The target was a MADF domain-containing protein from Endopterygota.

Target sequence: MSSKEGDLYQQLFLAYKGSHADLPAQLCRKNANEIWKSAKEKLKNKEKFKEHINDVIRKFKVKATKKKATMLSYFTQRGVSPSRLRYDGI

Starting nanobody, numbered sequentially along the chain: EVQLQASGGGLVQPGGSLRLSCAASGITFSTYSMSWYRQAPGKQREVVATILRDGSTDYQDSVEGRFTISRDMAKNTVYLQMNSLKPEDTAVYFCNARLVTISDDAYWGQGTQVTVSS

Modelled complex:
């Protein structure tokens, strides 16, 4: 694996982990390995392989952003700020 | 159509054992990562055991050494052998098939209740 390919793999792992907060890091690494290995089996062309992995990275980053937005929307829909719930205690 | 059917739950005393089964249809078992999750009342669903496509396994620390995930490729069934059960293992257990790709597709079975009480 070249150093550039190793950098791409690390980006995949971090993006996967960032979108799967409920999974331990060890399982995230194993799952990222499976994505990488499966892509290498199916995509013999280096350019198509790299393009695919970059697309996977972008999609996991988008998924992580949507999770944050969903939690914020749920929170604001309740009409009660968490700071208010803690505000009266000091 | 993908279907996962979990069974084998029940009531057991602390220190006891149960074996959960999850029969799968509509998937090629060799292409999916299979997991057992559990959800206790008022808590988030958490992964407890995974068997990856290549047969390697991963366990939550709190169950390692007590739980064993295995699969039977011919029967398209995944198992969770649960030994030395503790009250904190009480939960609804779900099996899950995950296609580890960009879509991150996951299929869930119906839950089976495990209750460990003295």
């Amino acid at each position: 694996m070249s150093s550039k390919e190793g950098d791409l793999y690390q980006q995949l792992f971090l993006a996967y982990k960032g979108s799967h907060a409920d999974l331990p890091a060890q399982l995230c690494r194993k799952n990222a390995n499976e994505i990488w290995k499966s892509a290498k089996e199916k995509l013999k062309n280096k350019e198509k392989f790299k393009e695919h992995i970059n697309d996977v990275i972008r999609k996991f980053k988008v998924k992580a952003t949507k999770k944050k937005a969903t939690m914020l929307s749920y929170f604001t829909q309740r009409g009660v700020s968490p700071s208010r719930l803690r505000y009266d205690g000091i | 159509e993908v279907q996962l059917q979990a069974s084998g739950g029940g009531l057991v005393q602390p220190g006891g054992s149960l074996r959960l089964s999850c029969a799968a249809s509509g998937i090629t078992f060799s292409t999916y990562s299979m997991s057992w999750y559990r959800q206790a009342p008022g808590k988030q669903r958490e992964v407890v055991a995974t068997i990856l496509r290549d047969g390697s396994t991963d366990y939550q620390d709190s169950v390692e050494g007590r739980f064993t995930i295995s699969r039977d490729m011919a029967k398209n069934t995944v198992y969770l052998q649960m030994n030395s059960l503790k009250p904190e293992d009480t939960a609804v257990y779900f099996c899950n098939a995950r296609l580890v790709t960009i879509s991150d597709d996951a299929y869930w079975g119906q839950g089976t209740q495990v209750t460990v009480s003295s």

All structures and binding changes were computed rather than measured, with a structure prediction model judging each variant's interface.

The first candidate, p.Leu52Ser/p.Asp58Tyr in CDR2, was predicted to bind better than the starting nanobody. Ser52 lay against the target's Lys30, as leucine had. Asp58 had formed a hydrogen bond to the target's Gln26 and a salt bridge to Lys30, whereas tyrosine rested on Pro24, Gln26 and Leu27, a partly nonpolar patch suited to a broad ring. The binder's Asp54 took over the pairing with Lys30. Neither replacement could be credited alone, and both were carried into the working design.

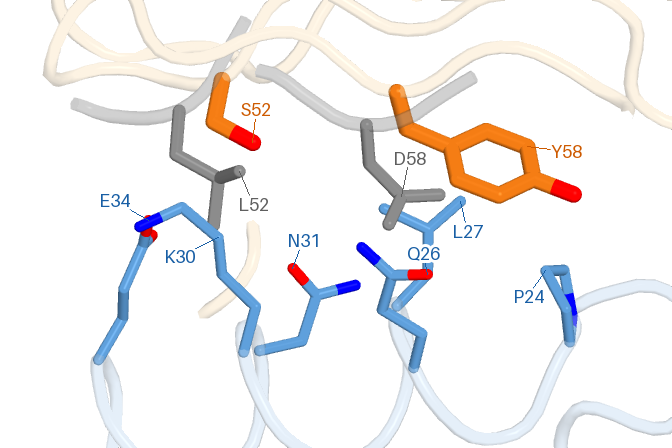
The p.Leu52Ser/p.Asp58Tyr replacements near the target's Pro24, Gln26, Leu27 and Lys30, with old side chains in gray, new ones in orange and target residues in blue. These views use one predicted model apiece and draw its polar contacts as dashes; the discussion ignores those that don't recur across predictions.

With p.Val100Gln in CDR3, predicted affinity decreased. Valine had rested against Asn31, Glu34 and Ile35 on a target helix, where a longer, polar side chain may have fitted less well. The variant could not be placed reliably, so its contacts were unknown, and valine was retained.

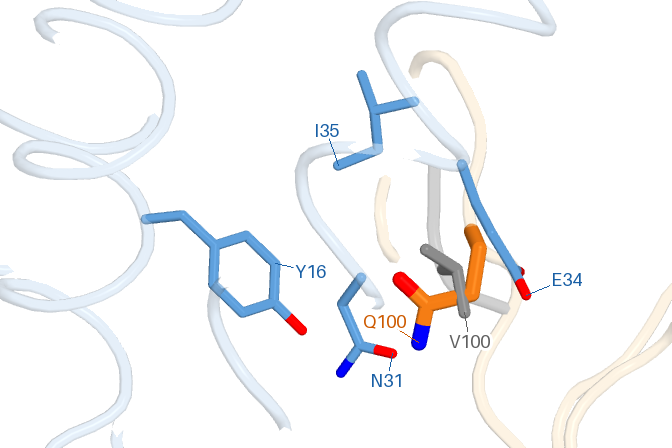
The p.Val100Gln replacement beside the target's Asn31, Glu34 and Ile35.

The CDR3 pair p.Arg98Leu/p.Asp104Val came out far behind in the prediction. Arg98 had formed a salt bridge with the target's Asp22, while lying near the similarly charged Lys63, and the binder's Asp104 had paired with that lysine. Nonpolar side chains could supply neither bridge. No dependable binding arrangement emerged, and the pair was discarded.

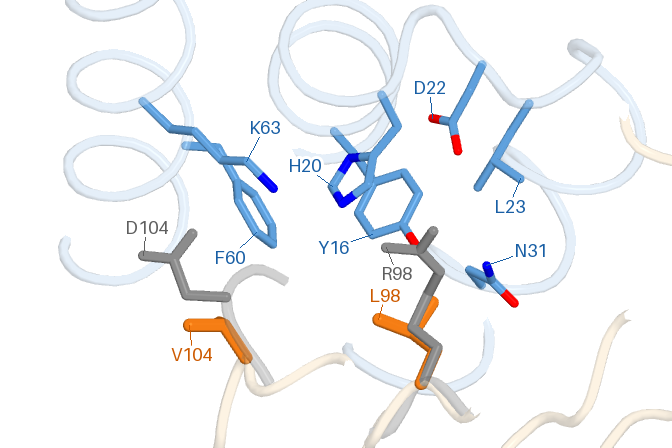
The p.Arg98Leu/p.Asp104Val variant superimposed on the earlier pose, near the target's His20, Asp22 and Lys63.

Predicted affinity was lower for p.Thr31Asn/p.Asp104Val, which was also set aside. Position 31 in CDR1 made no consistent contact before or after. Val104 gave up the salt bridge to the target's Lys63 and found no stable partner, making the lost charge the likelier cause, although the two replacements were not separated.

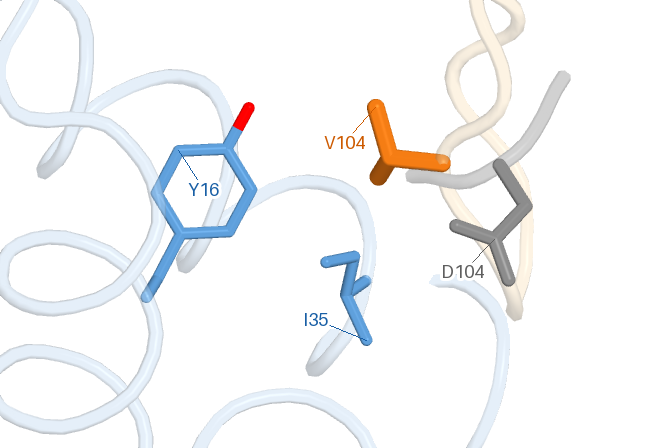
The p.Asp104Val replacement near the target's Tyr16 and Ile35, with the old binder superimposed on the new pose.

In CDR3, p.Ile102Leu/p.Ala106Glu was predicted to be harmless, leaving affinity about the same. Neither original residue had engaged the target consistently. The binder shifted, with Leu102 reaching the target's His52 and Val56 and Glu106 approaching the negatively charged Asp22. Added packing and repulsion may have offset each other. The working design was unchanged.

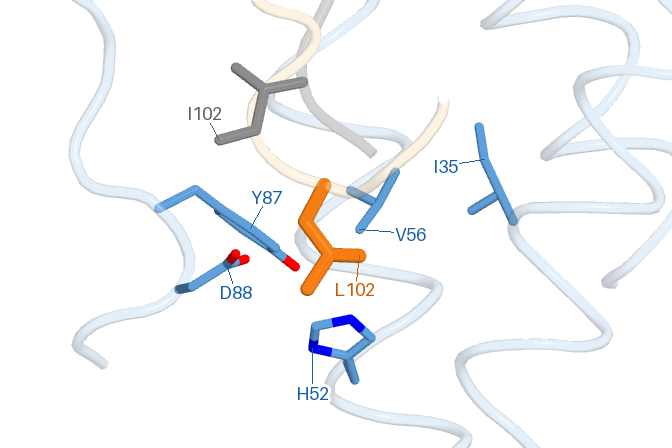
The p.Ile102Leu replacement near the target's His52 and Val56, with the old binder superimposed on the new pose.

The CDR2 candidate p.Arg53Gly/p.Asp54Glu was predicted to bind worse and was dropped. Arg53 had only grazed the target's Glu34, while Asp54 had bridged to Lys30. Glutamate preserved the charge but lengthened its reach, and glycine could have loosened the loop. With the variant's placement uncertain, neither explanation could be checked.

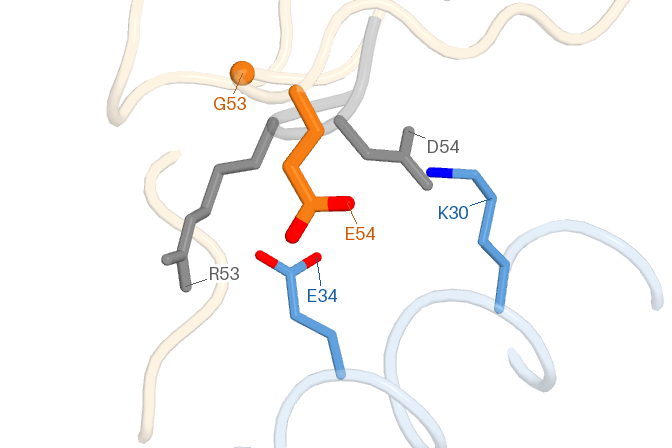
The p.Arg53Gly/p.Asp54Glu replacements near the target's Lys30 and Glu34.

On its own, p.Arg98Leu left predicted affinity essentially unchanged and was not adopted. Leucine brushed the target's Tyr16, Leu23 and Asn31, losing both the attraction to Asp22 and the repulsion from Lys63, effects that may have cancelled. This pointed to p.Asp104Val, or to the combination, as the source of the earlier pair's large predicted loss.

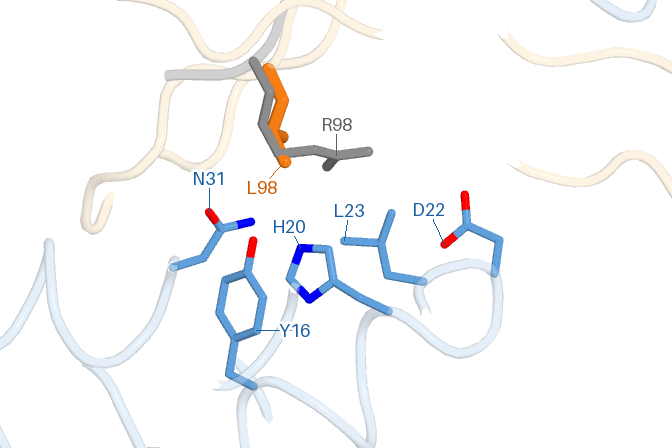
The p.Arg98Leu replacement among the target's Tyr16, Asp22, Leu23 and Asn31.

Predicted affinity decreased with p.Ser52Asp, so serine stayed. It had lain against the target's Lys30, which might seem to invite an acid. However, the target's Glu34 and the binder's Asp54 were also nearby, and another negative charge may have been unwelcome. The model offered no trustworthy complex to confirm this.

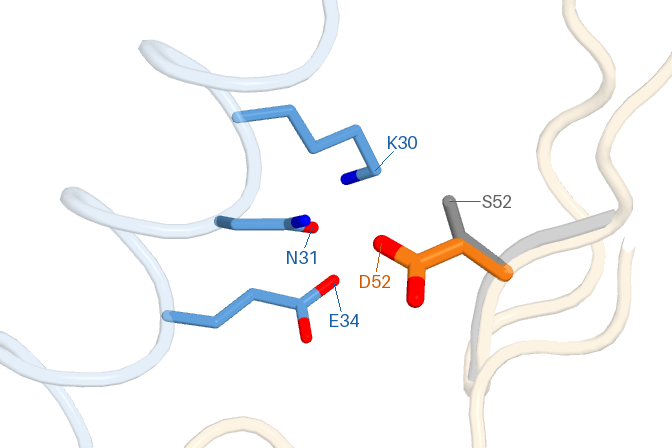
The p.Ser52Asp variant superimposed on the earlier pose, near the target's Lys30, Asn31 and Glu34.

The combination p.Tyr58Asp/p.Val100Leu was predicted to be very harmful and was rejected. It removed the ring covering the target's Pro24, Gln26 and Leu27, and enlarged the side chain facing Asn31, Glu34 and Ile35. Disturbing both patches plausibly explained the loss, but the binder's position was unresolved and their shares were unknown.

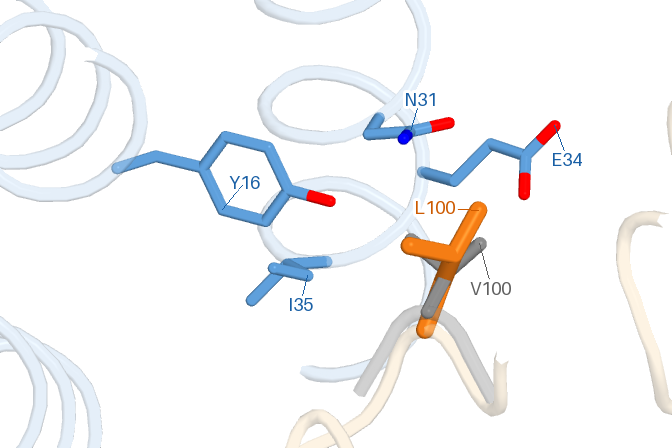
The p.Val100Leu replacement near the target's Asn31, Glu34 and Ile35, with the variant superimposed on the earlier pose.

For p.Arg98Glu, predicted affinity was much lower, and arginine was kept. The variant had no reliable pose, but the replacement put an acid where arginine had paired with the target's Asp22. Since leucine had been tolerated, repulsion from Asp22 was a more plausible cause than loss of the salt bridge alone.

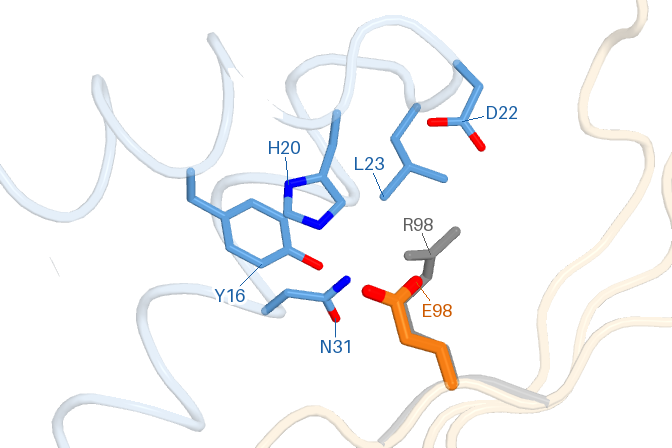
The p.Arg98Glu variant superimposed on the earlier pose, near the target's His20, Asp22 and Leu23.

Next, p.Val100Pro came out behind in the prediction and was not retained. Proline still met the target's Asn31 and Glu34 but lacked valine's contact with Ile35, and it would also constrain the loop's backbone. Together with the glutamine result, this suggested a preference for valine's compact, branched, nonpolar shape.

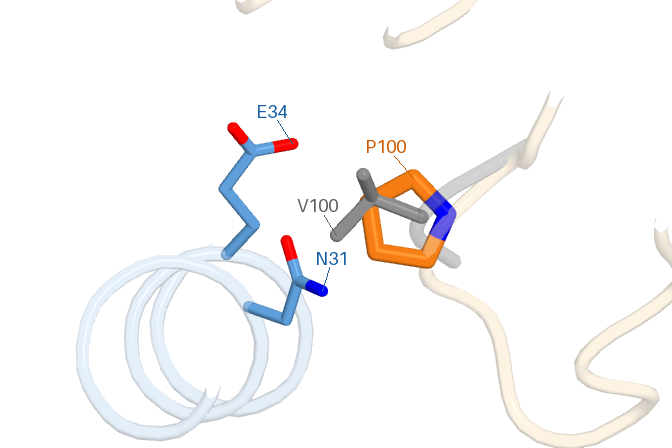
The p.Val100Pro replacement beside the target's Asn31 and Glu34, with the old binder superimposed on the new pose.

The candidate p.Arg53His/p.Tyr58Met was predicted to bind worse. Histidine turned a marginal contact with the target's Glu34 into packing and a hydrogen bond. Methionine kept Gln26 and Leu27 on the target and added Lys30, but left Pro24. A flexible chain may have substituted poorly for the ring, though the loss of arginine's charge could also have mattered. Neither replacement was kept.

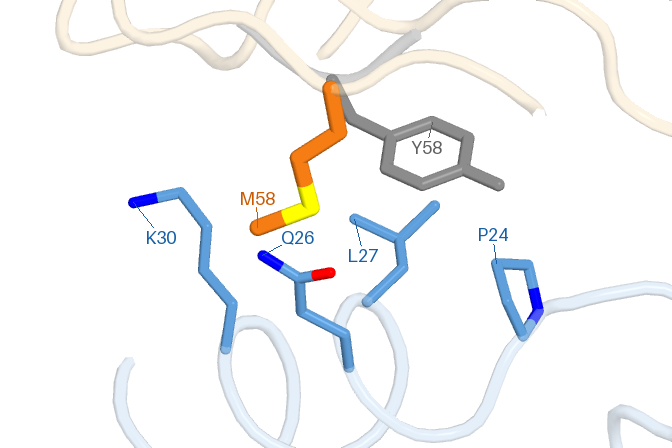
The p.Tyr58Met replacement near the target's Pro24, Gln26, Leu27 and Lys30.

In CDR2, p.Ser56Arg was predicted to be harmful and was abandoned. Both side chains made only glancing contact with the target's Lys30, but the binder moved and its Tyr58 lost contact with the target's Gln26. A bulky positive residue beside a lysine may have prompted that movement.

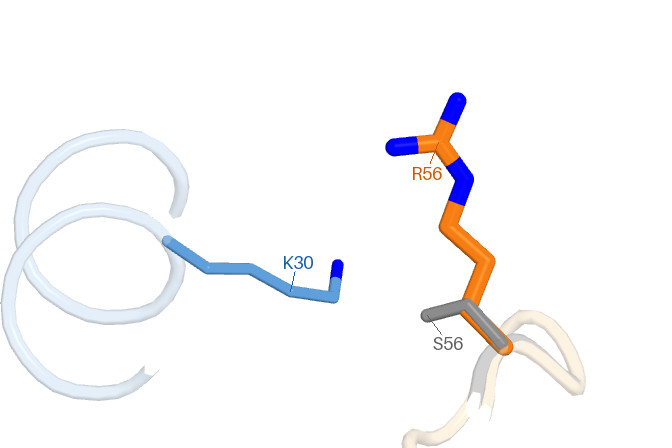
The p.Ser56Arg replacement near the target's Lys30, with the old binder superimposed on the new pose.

With p.Tyr32Ala in CDR1, predicted affinity increased greatly. Neither tyrosine nor alanine made consistent contact with the target, so the effect appeared indirect. The binder settled differently, its Thr101 now lying against the target's Glu34 and Ser38 and its Asp104 gaining a hydrogen bond to the target's Tyr16. Removing the ring may have given CDR3 room to seat itself. This candidate became the working design.

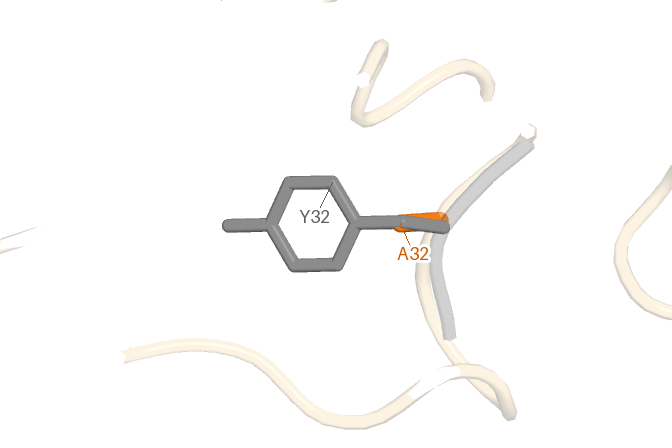
The p.Tyr32Ala replacement, with the old binder superimposed on the new pose and no target residue close enough to be drawn.

On this background, p.Arg98Leu/p.Ala106Glu came out far behind in the prediction and was discarded. Leucine removed the repulsion from the target's Lys63 but only skimmed Tyr16, His20 and Asn31, and position 106 remained without a stable partner. As the binder shifted, its Tyr58 gained the target's Lys30 but left Pro24, while its Ser56 and Asp104 lost hydrogen bonds to the target's Lys30 and Tyr16, respectively. Both replacements had appeared in neutral candidates before, so their combination or the new setting probably mattered.

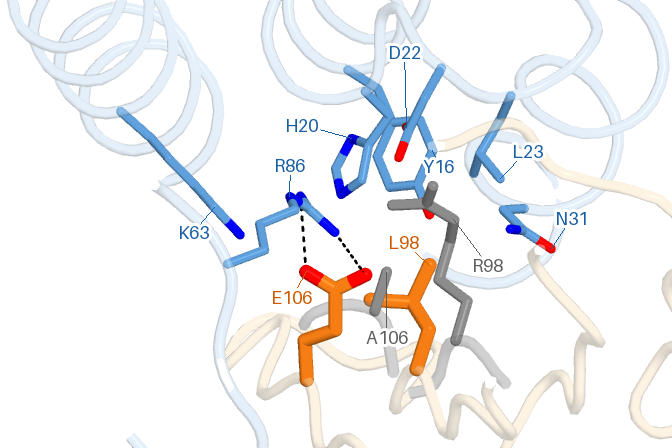
The p.Arg98Leu/p.Ala106Glu replacements near the target's Tyr16, His20, Asn31 and Lys63.

Alone, p.Ile102Leu was predicted to bind far worse, and isoleucine was retained. Leucine reached the target's His52, where isoleucine had held no lasting contact, but the binder moved and lost the Thr101 packing and Asp104 hydrogen bond that had accompanied p.Tyr32Ala. Leucine may have drawn CDR3 out of that arrangement, which the earlier working design had not possessed.

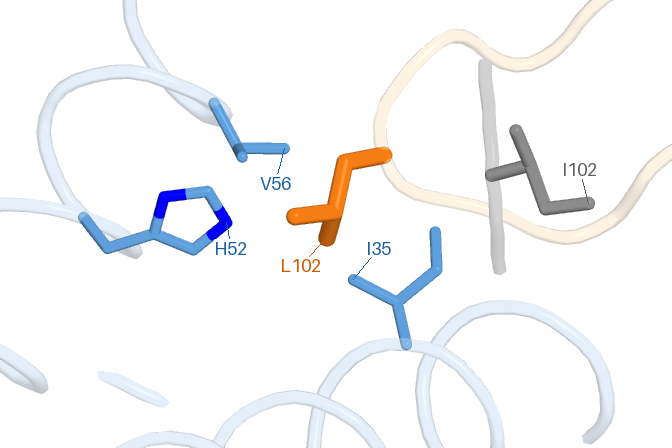
The p.Ile102Leu replacement near the target's Ile35, His52 and Val56, with the old binder superimposed on the new pose.

Applied to the current working design, p.Arg98Leu/p.Asp104Val sharply decreased predicted affinity and was rejected. Arg98's only notable interaction was now its unfavorable proximity to the target's Lys63. Asp104, however, bridged to that lysine, formed hydrogen bonds with the target's Tyr16 and His20, and lay against Tyr16 and Phe60. Valine could not reproduce the polar interactions, a likely contributor, although the variant could not be positioned with confidence.

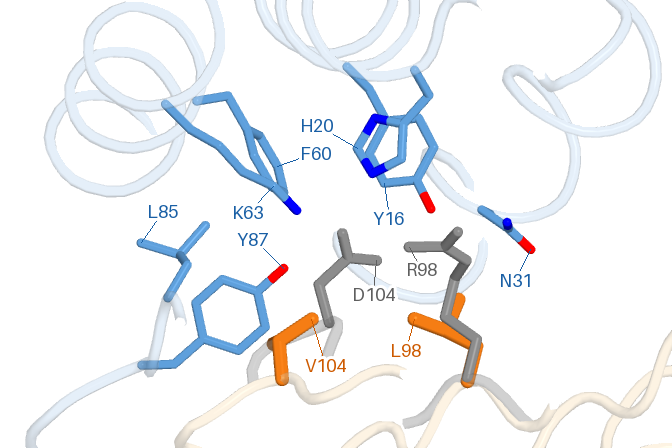
The p.Arg98Leu/p.Asp104Val variant superimposed on the earlier pose, near the target's Tyr16, His20, Phe60 and Lys63.

Predicted affinity was much lower with p.Ser33Ile/p.Ala106Glu, which was not carried forward. Neither position had held a consistent contact, but Ile33 in CDR1 now pressed on the target's Asn31 and Glu34, and Glu106 grazed Lys63. The binder shifted, gaining contacts with the target's Leu23, Glu34 and Ser38, while its framework residues Tyr37 and Val47 lost the target's Asp22 and Pro24, respectively. The new packing apparently did not compensate for this displacement.

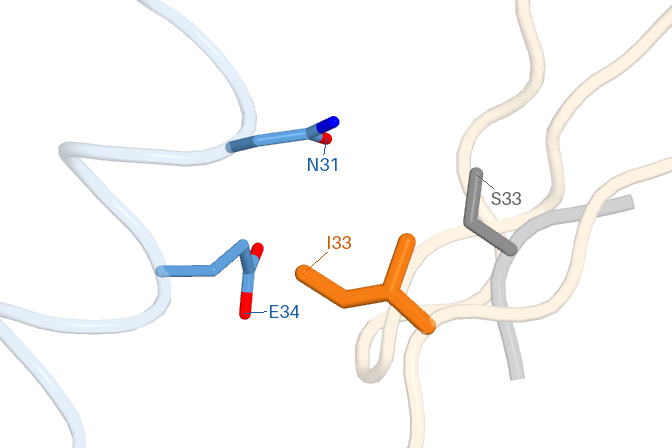
The p.Ser33Ile replacement beside the target's Asn31 and Glu34.

The pair p.Thr31Asn/p.Ile102Leu was predicted to be strongly harmful and was dropped. Position 31 stayed out of steady contact, while the previously unengaged position 102 met the target's Ala39, Lys42 and His52. The binder's Val100 traded the target's Ile35 for Glu34, and its Thr101 lost Glu34 and Ser38. The resemblance to p.Ile102Leu alone suggested that leucine was largely responsible.

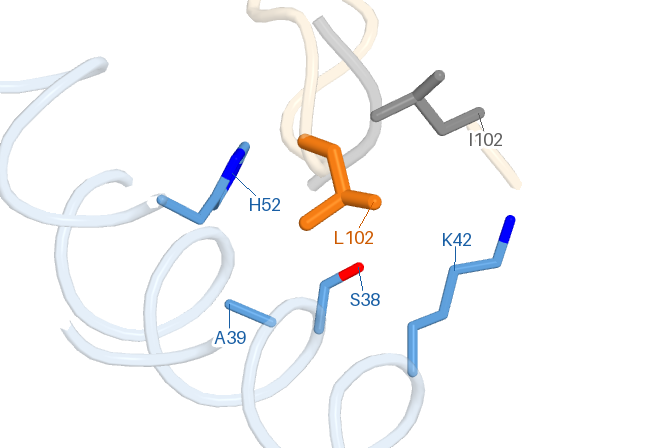
The p.Ile102Leu replacement near the target's Ser38, Ala39, Lys42 and His52, with the old binder superimposed on the new pose.

The best design overall carried p.Tyr32Ala/p.Leu52Ser/p.Asp58Tyr. It was predicted to bind far better than the starting nanobody, with moderate confidence in the modelled interface.

Final sequence: EVQLQASGGGLVQPGGSLRLSCAASGITFSTASMSWYRQAPGKQREVVATISRDGSTYYQDSVEGRFTISRDMAKNTVYLQMNSLKPEDTAVYFCNARLVTISDDAYWGQGTQVTVSS

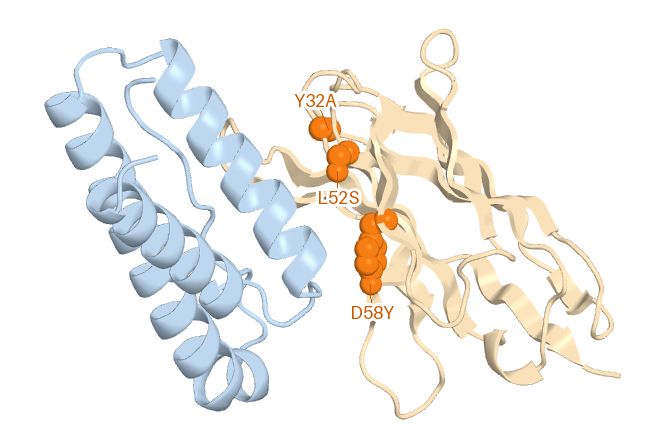
The whole final complex, with the target in pale blue, the binder in pale orange and side chains that differ from the start as orange spheres.

The predictions favored a binder that covered the target's Pro24, Gln26 and Leu27 with an aromatic residue at 58, supported by Val47 and Thr50, while its Tyr37 formed a hydrogen bond to the target's Asp22. In CDR2, the short polar residues Asp54 and Ser56 engaged the target's Lys30, and Arg53 paired with the target's Glu34. In CDR3, the preferred arrangement placed a compact valine at 100 against the target's Asn31 and Ile35, threonine at 101 against Glu34 and Ser38, and aspartate at 104 among Tyr16, His20, Phe60 and Lys63. A small residue at binder position 32 appeared to allow this fit.

The predictions disfavored acids at binder positions 52 and 98, arginine at 56, glutamine or proline at 100, and candidates lacking the ring at 58 or the charge at 104. Once Ala32 was present, they also disfavored leucine at 102, whose new contacts came at the expense of those already holding CDR3 against the target.